Mutating a minibinder against an HhH-GPD family protein

The surface this minibinder covers is mostly helical, with greasy and aromatic side chains set among charged residues and bordered by loops. It belongs to an HhH-GPD family protein from Methanomicrobiales, and the sequence used may be a single domain.

Target sequence: MLHRTKADQVAPVYTQFIQKYPDVYTLAEADPSEVRQVTEHLGLHWRSGHFIEAAKYVVEHYQGRFPDDDSQLQAIPGVGEYVSSAIITVCYERPHRVVDANIARFINRFFGLHLSGEIRRKKAILELADVLFNVNKPGQLLFAVLDFSAAICRSKNPLHLDCPLRAKCKYYREKAQPAAAAGR

Starting binder sequence: MKIKIDKETEKYLFGPFKGGVSPKSAKKIIKLTGGEISLQELLEALMKTRIKNPYSKAYHLYQFLKIFK

Computed backbone of the complex, before any changes:
């Protein structure tokens, strides 16, 4: 079955966005209402002001090129720690942890940390993310975990039978020991 | 976990990581998993689920933009 619902909805909007705003200079001069209209179908229209403000900041302070430093990146309007980390890993391909809900969920499950609530800032999650993202192509790893989380390690109803890590995943192994009390 | 893949797919998915994992991270993963899986094996397994469709960049950009604040 084709996994088309999200990708089919996003692809036309992404294509339209890139055609209208092909670089940061064009976006910096964009009409806020037009940016909002383009992003509206994705539920991102309330963030459209930050896109323009960020573009203006980068044009003004960095000659249209995003910096590769966390502190400088996070000074850009709308850029927090996750966005900064994603730019460094994807655009500059430097080892740097990236933690969002998907990555935190994978780490929590695979290593059996049993954390609950908001886990993205938990020390154990951050330390394991540092370990995992210390590789030469961290942007490809980021995309791999996002794809893995979308297709298999889902927030609800993870597809364990299709999971290539099933045998070593502590979350699954604990569930696969039914009535462990019977095994003492 | 050993998942069989053809050589062309292996080269596409894992060429960038071959020899490119930190020795510190590799040792840490071995310790944490009791030797059951290496860091390289973990990365290879994750890469096998990677979606290969013409809209993959758009989907990842959308996920990225959802958290943009």
């Amino acid at each position: 079955m084709l996994h088309r619902t999200k990708a089919d909805q996003v692809a036309p909007v992404y294509t339209q966005f890139i055609q209208k705003y092909p670089d940061v200079y064009t976006l910096a001069e964009a009409d806020p209402s037009e940016v909002r209209q383009v992003t509206e179908h994705l539920g991102l229209h309330w963030r459209s002001g930050h896109f323009i403000e960020a573009a203006k900041y980068v044009v003004e302070h960095y000659q249209g090129r995003f910096p590769d430093d966390d502190s400088q990146l996070q000074a850009i309007p709308g850029v927090g720690e996750y966005v900064s980390s994603a730019i460094i890993t994807v655009c500059y391909e430097r080892p740097h942890r990236v933690v969002d809900a998907n990555i935190a969920r994978f780490i929590n499950r695979f290593f059996g940390l049993h954390l609950s609530g908001e886990i993205r800032r938990k020390k154990a999650i951050l330390e394991l993310a540092d370990v995992l993202f210390n590789v030469n192509k961290p942007g490809q790893l980021l995309f791999a975990v996002l794809d893995f989380s979308a297709a298999i390690c889902r927030s609800k109803n993870p597809l364990h039978l299709d999971c290539p890590l099933r045998a070593k995943c502590k979350y699954y192994r604990e569930k696969a020991q039914p009535a462990a009390a019977a095994g003492r | 976990m050993k998942i069989k893949i053809d050589k062309e797919t292996e080269k596409y998915l894992f060429g960038p990581f071959k020899g490119g994992v930190s020795p510190k991270s590799a040792k840490k993963i071995i310790k944490l998993t009791g030797g059951e899986i290496s860091l390289q094996e973990l990365l290879e397994a994750l890469m096998k689920t990677r979606i290969k469709n013409p809209y993959s960049k758009a989907y990842h950009l959308y996920q990225f933009l959802k958290i943009f604040k």

Every structure and outcome here is computed, and none is measured. A script picks the mutations, and each mutant is compared with the parent, the best design so far. The first parent is the 69-residue starting binder, which has no reliably predicted position on the target.

Q: With L to K at position 32 and K to E at position 69, is the binder predicted to bind more tightly than the parent?

A: No, predicted binding is weaker. Binder helix 2 trades a greasy side chain for a positive one, and the last residue turns negative. Neither design docks convincingly, so contacts offer no explanation. The parent stays.

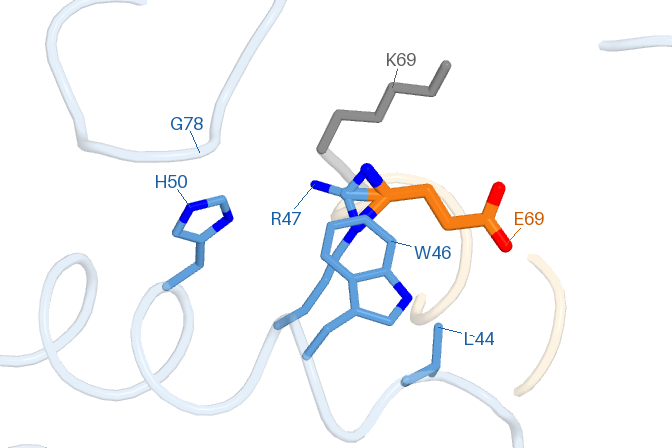
K to E at position 69 near target L44, W46 and R47, with the old side chain gray, the new one orange and target residues blue. Here and below, any dashes link polar atoms that lie close in one sampled model; the discussion ignores those that don't recur across predictions.

Q: How do E to G at position 36 and Y to R at position 62 change predicted binding?

A: They erode it. A binder loop loses a negative charge and gains flexibility, while helix 4 swaps an aromatic ring for a positive charge. Placement remains too uncertain to say which matters, and both are dropped.

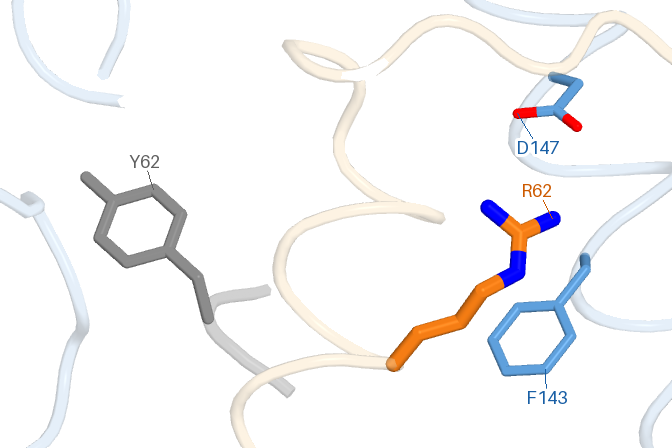
Y to R at position 62 near target F143 and D147, with the old binder laid onto the new pose.

Q: Should we expect Y to L at position 59 and F to Y at position 64 to boost binding?

A: No, expect a decline. Both sit in binder helix 4, where one removes a ring and the other adds a hydroxyl. There are no trustworthy contacts to compare, and neither is kept.

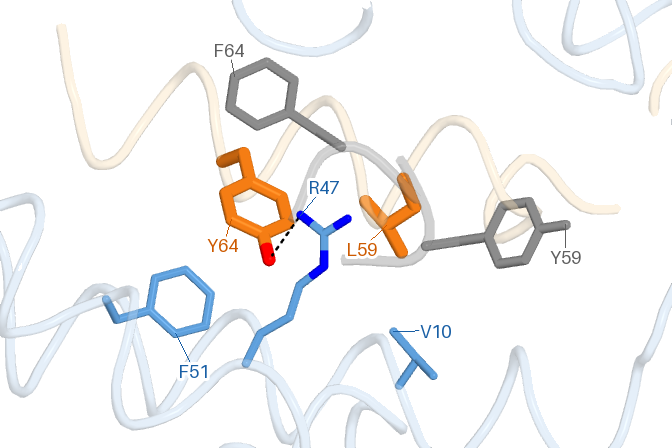
Y to L at position 59 and F to Y at position 64 near target V10, R47 and F51, with the old binder overlaid on the new pose.

Q: Is predicted binding preserved with I to L at position 37 and Y to W at position 55?

A: No, it is reduced. These binder loop mutations are chemically mild, reshaping a greasy side chain and enlarging an aromatic one. The mutant is as hard to place as the parent, and is set aside.

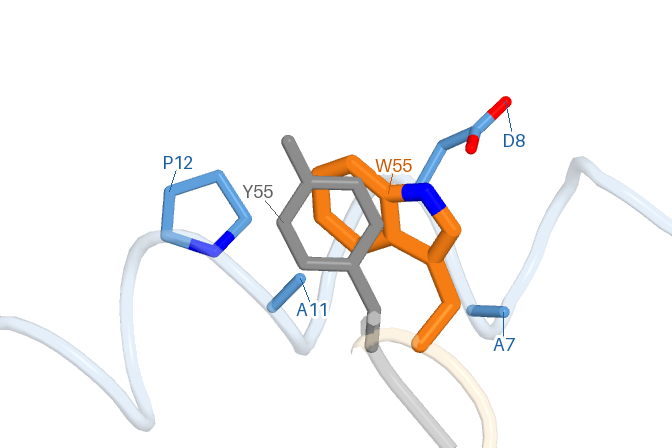
Y to W at position 55 near target A7, D8, A11 and P12.

Q: Does the mutant with L to H at position 42 and L to I at position 46 hold the target more tightly?

A: Seemingly not, as its modelled grip loosens. Binder helix 3 gains a polar ring and a side chain branched near the backbone. Both suit helices less well than leucine, though without a settled pose that is only a possible cause. The parent stands.

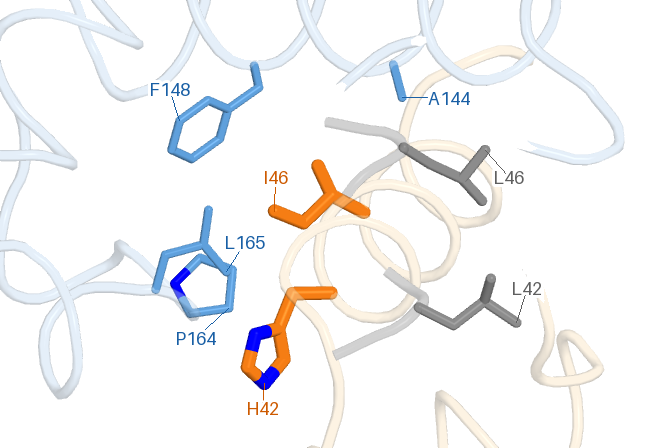
L to H at position 42 and L to I at position 46 near target A144, F148, P164 and L165, with the old binder overlaid on the new pose.

Q: Is the mutant with E to I at position 36 and L to W at position 42 a predicted downgrade?

A: Yes, a downgrade. The binder loop loses a charge and helix 3 gains a bulky ring. The extra hydrophobic surface brings no clear docking arrangement, and neither mutation carries forward.

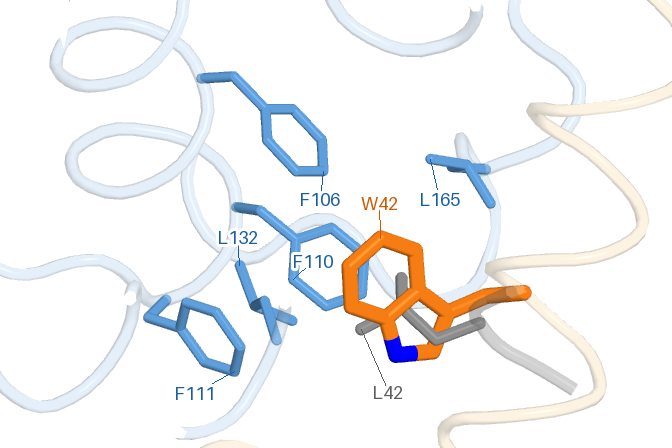
L to W at position 42 near target F106, F110, F111, L132 and L165.

Q: Do L to S at position 32 and A to W at position 45 give tighter predicted binding?

A: No, it is weaker. Binder helix 2 gets a small polar residue and helix 3 a very large one. Either could disturb the binder's own packing, but no dependable interface shows a cause. Both are discarded.

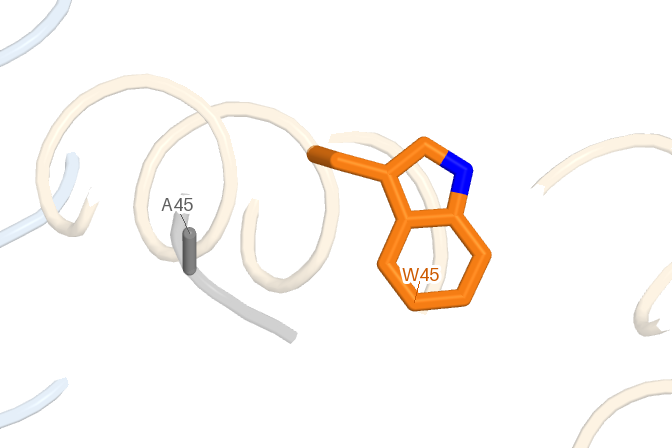
A to W at position 45, with the old binder overlaid on the new pose and no target residue close enough to draw.

Q: What do F to Y at position 17 and L to N at position 65 do to modelled binding?

A: They weaken it. Both add polarity to the binder, in a loop and in helix 4 respectively. Where this mutant sits on the target is unresolved, so the loss goes unexplained and the parent remains.

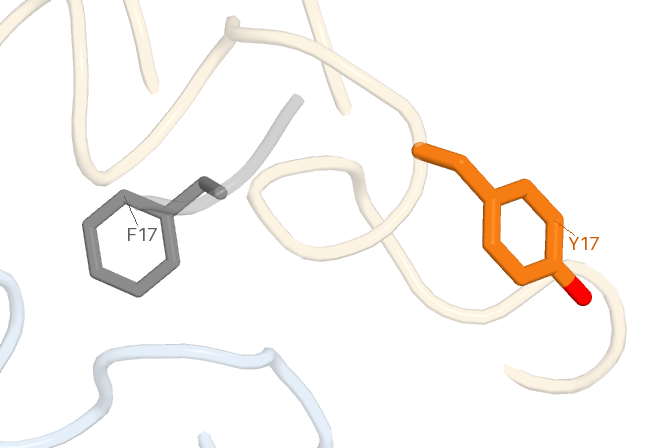
F to Y at position 17, with the old binder overlaid on the new pose and no target residue within drawing range.

Q: Is a boost in binding likely from E to P at position 36 and L to V at position 46?

A: No, a decline is expected. Proline restricts the binder loop, and valine shortens a greasy side chain in helix 3. No credible pose ties either to the target, so we keep the parent.

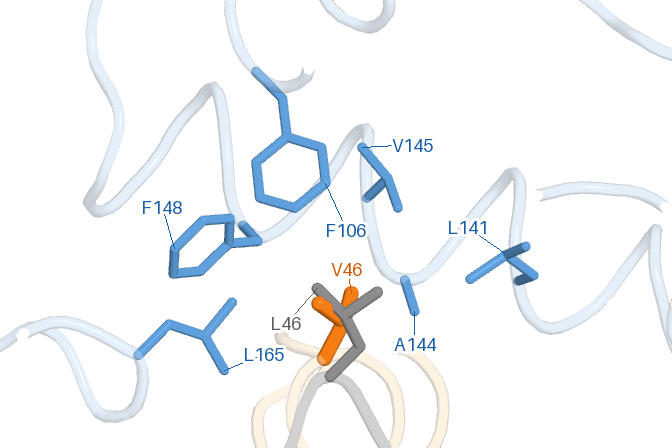
L to V at position 46 near target F106, L141, F148 and L165.

Q: Does predicted binding hold up with A to H at position 45 and I to V at position 51?

A: No, it falls. Binder helix 3 gains a polar ring and the following loop loses a methyl group. The docking is still too doubtful to interpret, and the pair is left behind.

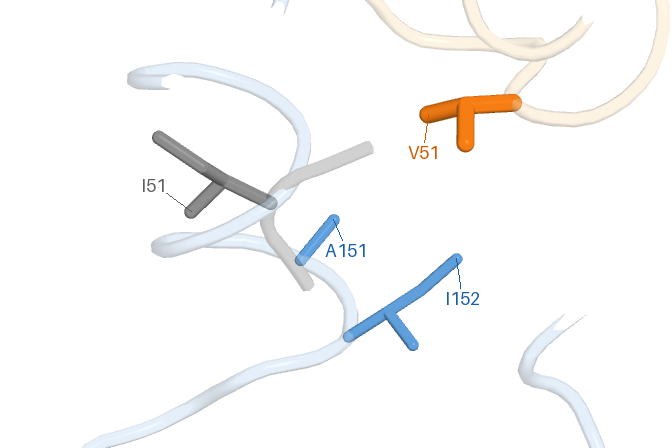
I to V at position 51 near target A151 and I152, with the old binder overlaid on the new pose.

Q: Do L to F at position 42 and K to D at position 66 tighten the modelled grip?

A: Seemingly not; it loosens. Binder helix 3 gains an aromatic ring, and a charge reverses in helix 4. Aspartate is a poor helix former, but there are no reliable contacts to separate the effects. Neither is retained.

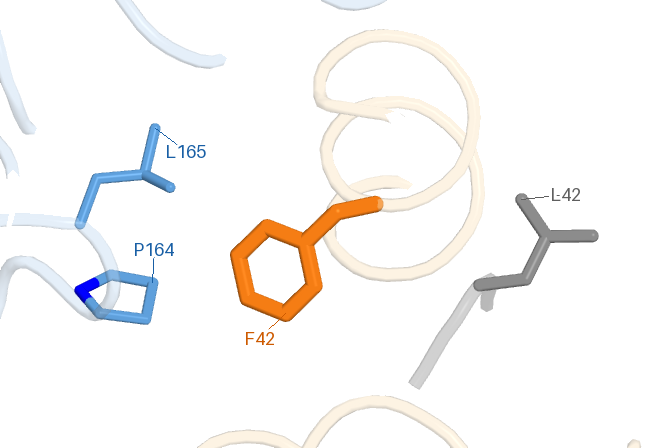
L to F at position 42 near target P164 and L165, with the old binder overlaid on the new pose.

Q: Should L to E at position 46 with K to M at position 66 count as a predicted downgrade?

A: Yes, it should. A greasy residue in binder helix 3 becomes charged, and a charged one in helix 4 becomes greasy. The mutant finds no definite seat on the target, and the parent is unchanged.

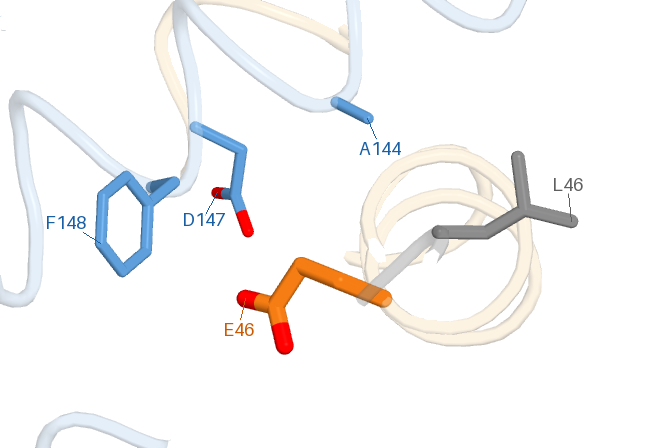
L to E at position 46 near target A144, D147 and F148, with the old binder overlaid on the new pose.

Q: Is the mutant with L to A at position 42 and T to Q at position 49 predicted to bind more tightly?

A: No, more weakly. Both mutations lie in binder helix 3, trimming a greasy side chain and lengthening a polar one. An uncertain pose again hides the reason, and both are dropped.

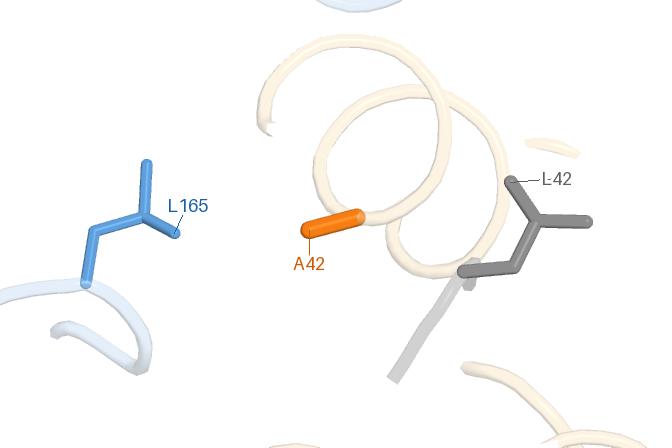
L to A at position 42 near target L165, with the old binder overlaid on the new pose.

Q: How do K to L at position 28 and K to F at position 69 change predicted binding?

A: They boost it greatly. Where the parent has no reliable placement, this mutant has a defined interface. Binder L28, in helix 2, rests against target V131. Binder F69, at the end of the chain, nestles against target R65, C91 and Y92.

A plausible reading is that these patches welcome nonpolar side chains. Burying a lysine's charge is costly, whereas leucine complements a valine and a phenylalanine ring can lie against a cysteine, a tyrosine and the stalk of an arginine. The mutations arrive together, so neither can claim the gain alone. This mutant becomes the parent.

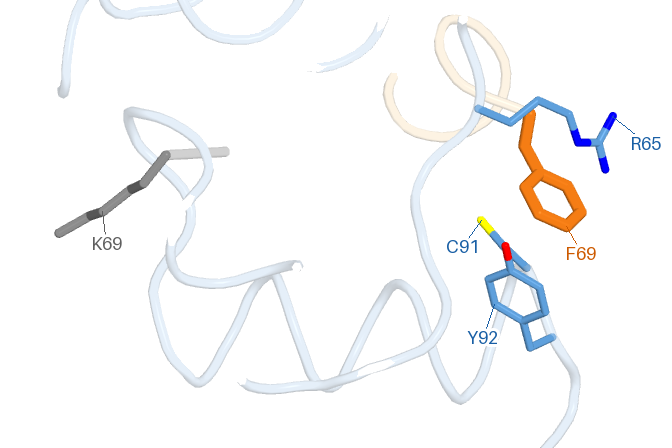
K to F at position 69 near target R65, C91 and Y92, with the old binder overlaid on the new pose.

Q: Should we expect G to P at position 19 and G to K at position 20 to boost binding?

A: Yes, a boost is likely. Both sit in a binder loop facing target N136. Binder G19 grazes target N136, K137 and Q140, while P19 brushes only N136. Binder G20 hydrogen bonds through its backbone to both the backbone and side chain of N136. K20 keeps the bond to the side chain and also lies against that residue, and binder K18 gains a backbone hydrogen bond to it.

In exchange, binder V21 loses its packing with target V135, and binder S22 its hydrogen bonds with target N134. The contacts alone do not clearly explain the gain, but replacing flexible glycines may hold the loop closer to its bound shape. Both mutations enter the parent.

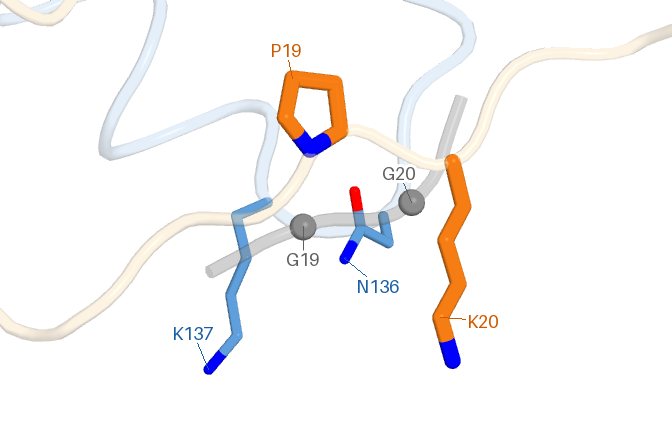
G to P at position 19 and G to K at position 20 near target N136 and K137.

Q: Is predicted binding preserved with F to M at position 68 and F to H at position 69?

A: Yes, essentially preserved. Binder F68, in helix 4, fills a hydrophobic pocket of target V24, L27, W46, A55, V58 and F66, and shares a backbone hydrogen bond with F66. M68 retains only the packing with F66. Binder H69 stays against target C91, as F69 does, and adds a hydrogen bond to target R65.

Nearby, binder L65 picks up target A86, while binder I67 loses its packing with target V24. The gains may offset the emptier pocket, or the pocket may matter less than it appears to. With no net advantage, the parent stays.

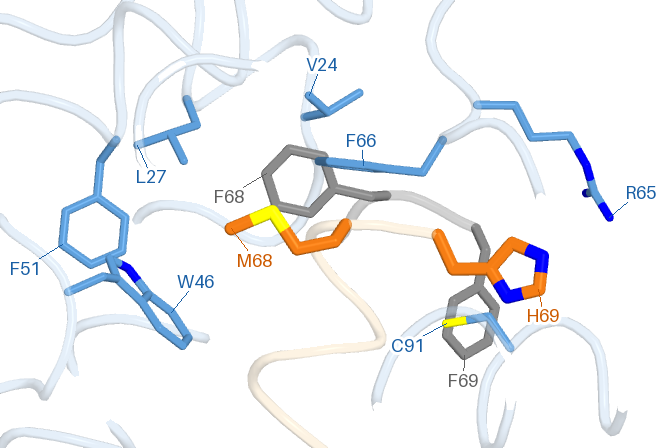
F to M at position 68 and F to H at position 69 near target V24, L27, W46, R65, F66 and C91.

Q: Do L to Y at position 39 and A to S at position 58 make the binder hold on more tightly?

A: Seemingly not; its modelled grip stays similar. In binder helix 3, L39 only skims target V131 and L132, whereas Y39 hydrogen bonds to their backbone and leans on L132. In helix 4, S58 keeps the packing with target F143 and the backbone hydrogen bond to target D147 that A58 makes, and its hydroxyl also bonds to D147.

Elsewhere, binder S22 regains contact with target N134, and binder Y12 packs against target Q140 but loses its hydrogen bond to target V90. Binder K18 lets go of target N136, and binder F64 of target F17. New hydrogen bonds also replace bonds to water, which may help explain the tie. Neither mutation is kept.

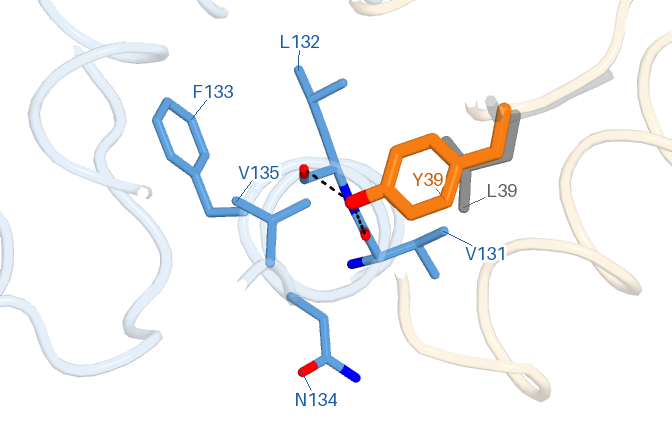
L to Y at position 39 near target V131, L132, F133, N134 and V135.

Q: Is the mutant with A to K at position 58 and F to I at position 64 a predicted downgrade?

A: No, essentially a lateral move. Both lie in binder helix 4. K58 still touches target F143, and forms a salt bridge with target D147 in place of the backbone hydrogen bond from A58. Binder F64 packs among target F17, L44, W46 and F51, but the smaller I64 reaches only F51.

Binder I51 also gains packing and a backbone hydrogen bond with target D147, and binder F68 picks up target A54. Better pairing around D147 may balance the lost aromatic packing. The parent is retained.

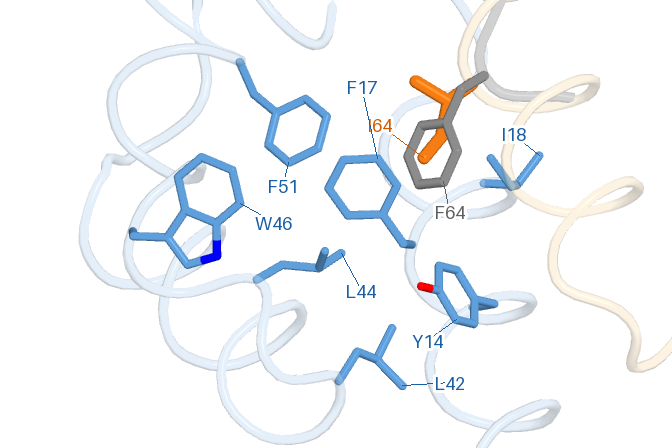
F to I at position 64 near target F17, L44, W46 and F51.

The best design overall carries G to P at position 19, G to K at position 20, K to L at position 28 and K to F at position 69. It is predicted to bind far better than the start, with a confidently modelled interface.

Final binder sequence: MKIKIDKETEKYLFGPFKPKVSPKSAKLIIKLTGGEISLQELLEALMKTRIKNPYSKAYHLYQFLKIFF

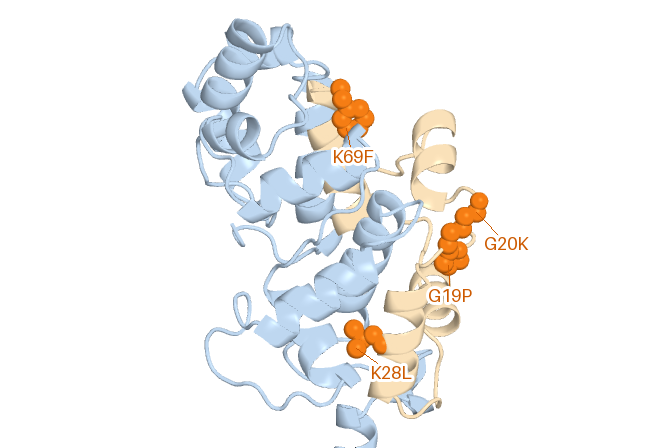
The final complex, with the target pale blue, the binder pale orange and the side chains that differ from the start as orange spheres.

So what does this target want? The predictions favor broad hydrophobic coverage. From binder helix 3, L42, L43 and L46 cover a patch that includes target F106, F110, L141, F148 and L165. Binder Y12, L13, L61 and Y62 gather around target F143. Binder F64, I67 and F68 supply large nonpolar side chains to the region around target F17, V24 and W46, although mutants with I64 or M68 come out level in their pairings.

The largest predicted gain comes from replacing the lysines at binder positions 28 and 69 with leucine and phenylalanine together, and histidine also seems tolerated at 69. Among polar contacts, the models favor a binder loop with P19 and K20 beside target N136. Binder S56 and the backbone of K57 and A58 hydrogen bond to target D147, and binder E36 pairs with target R173.

The predictions argue against restoring those lysines or the loop glycines, and against assuming that an extra hydrogen bond or salt bridge will pay. Binder L42 and L46 are best left alone, since every mutant altering them is predicted to be worse. That warning is tentative, because each also carries another mutation and comes from a parent with no settled pose.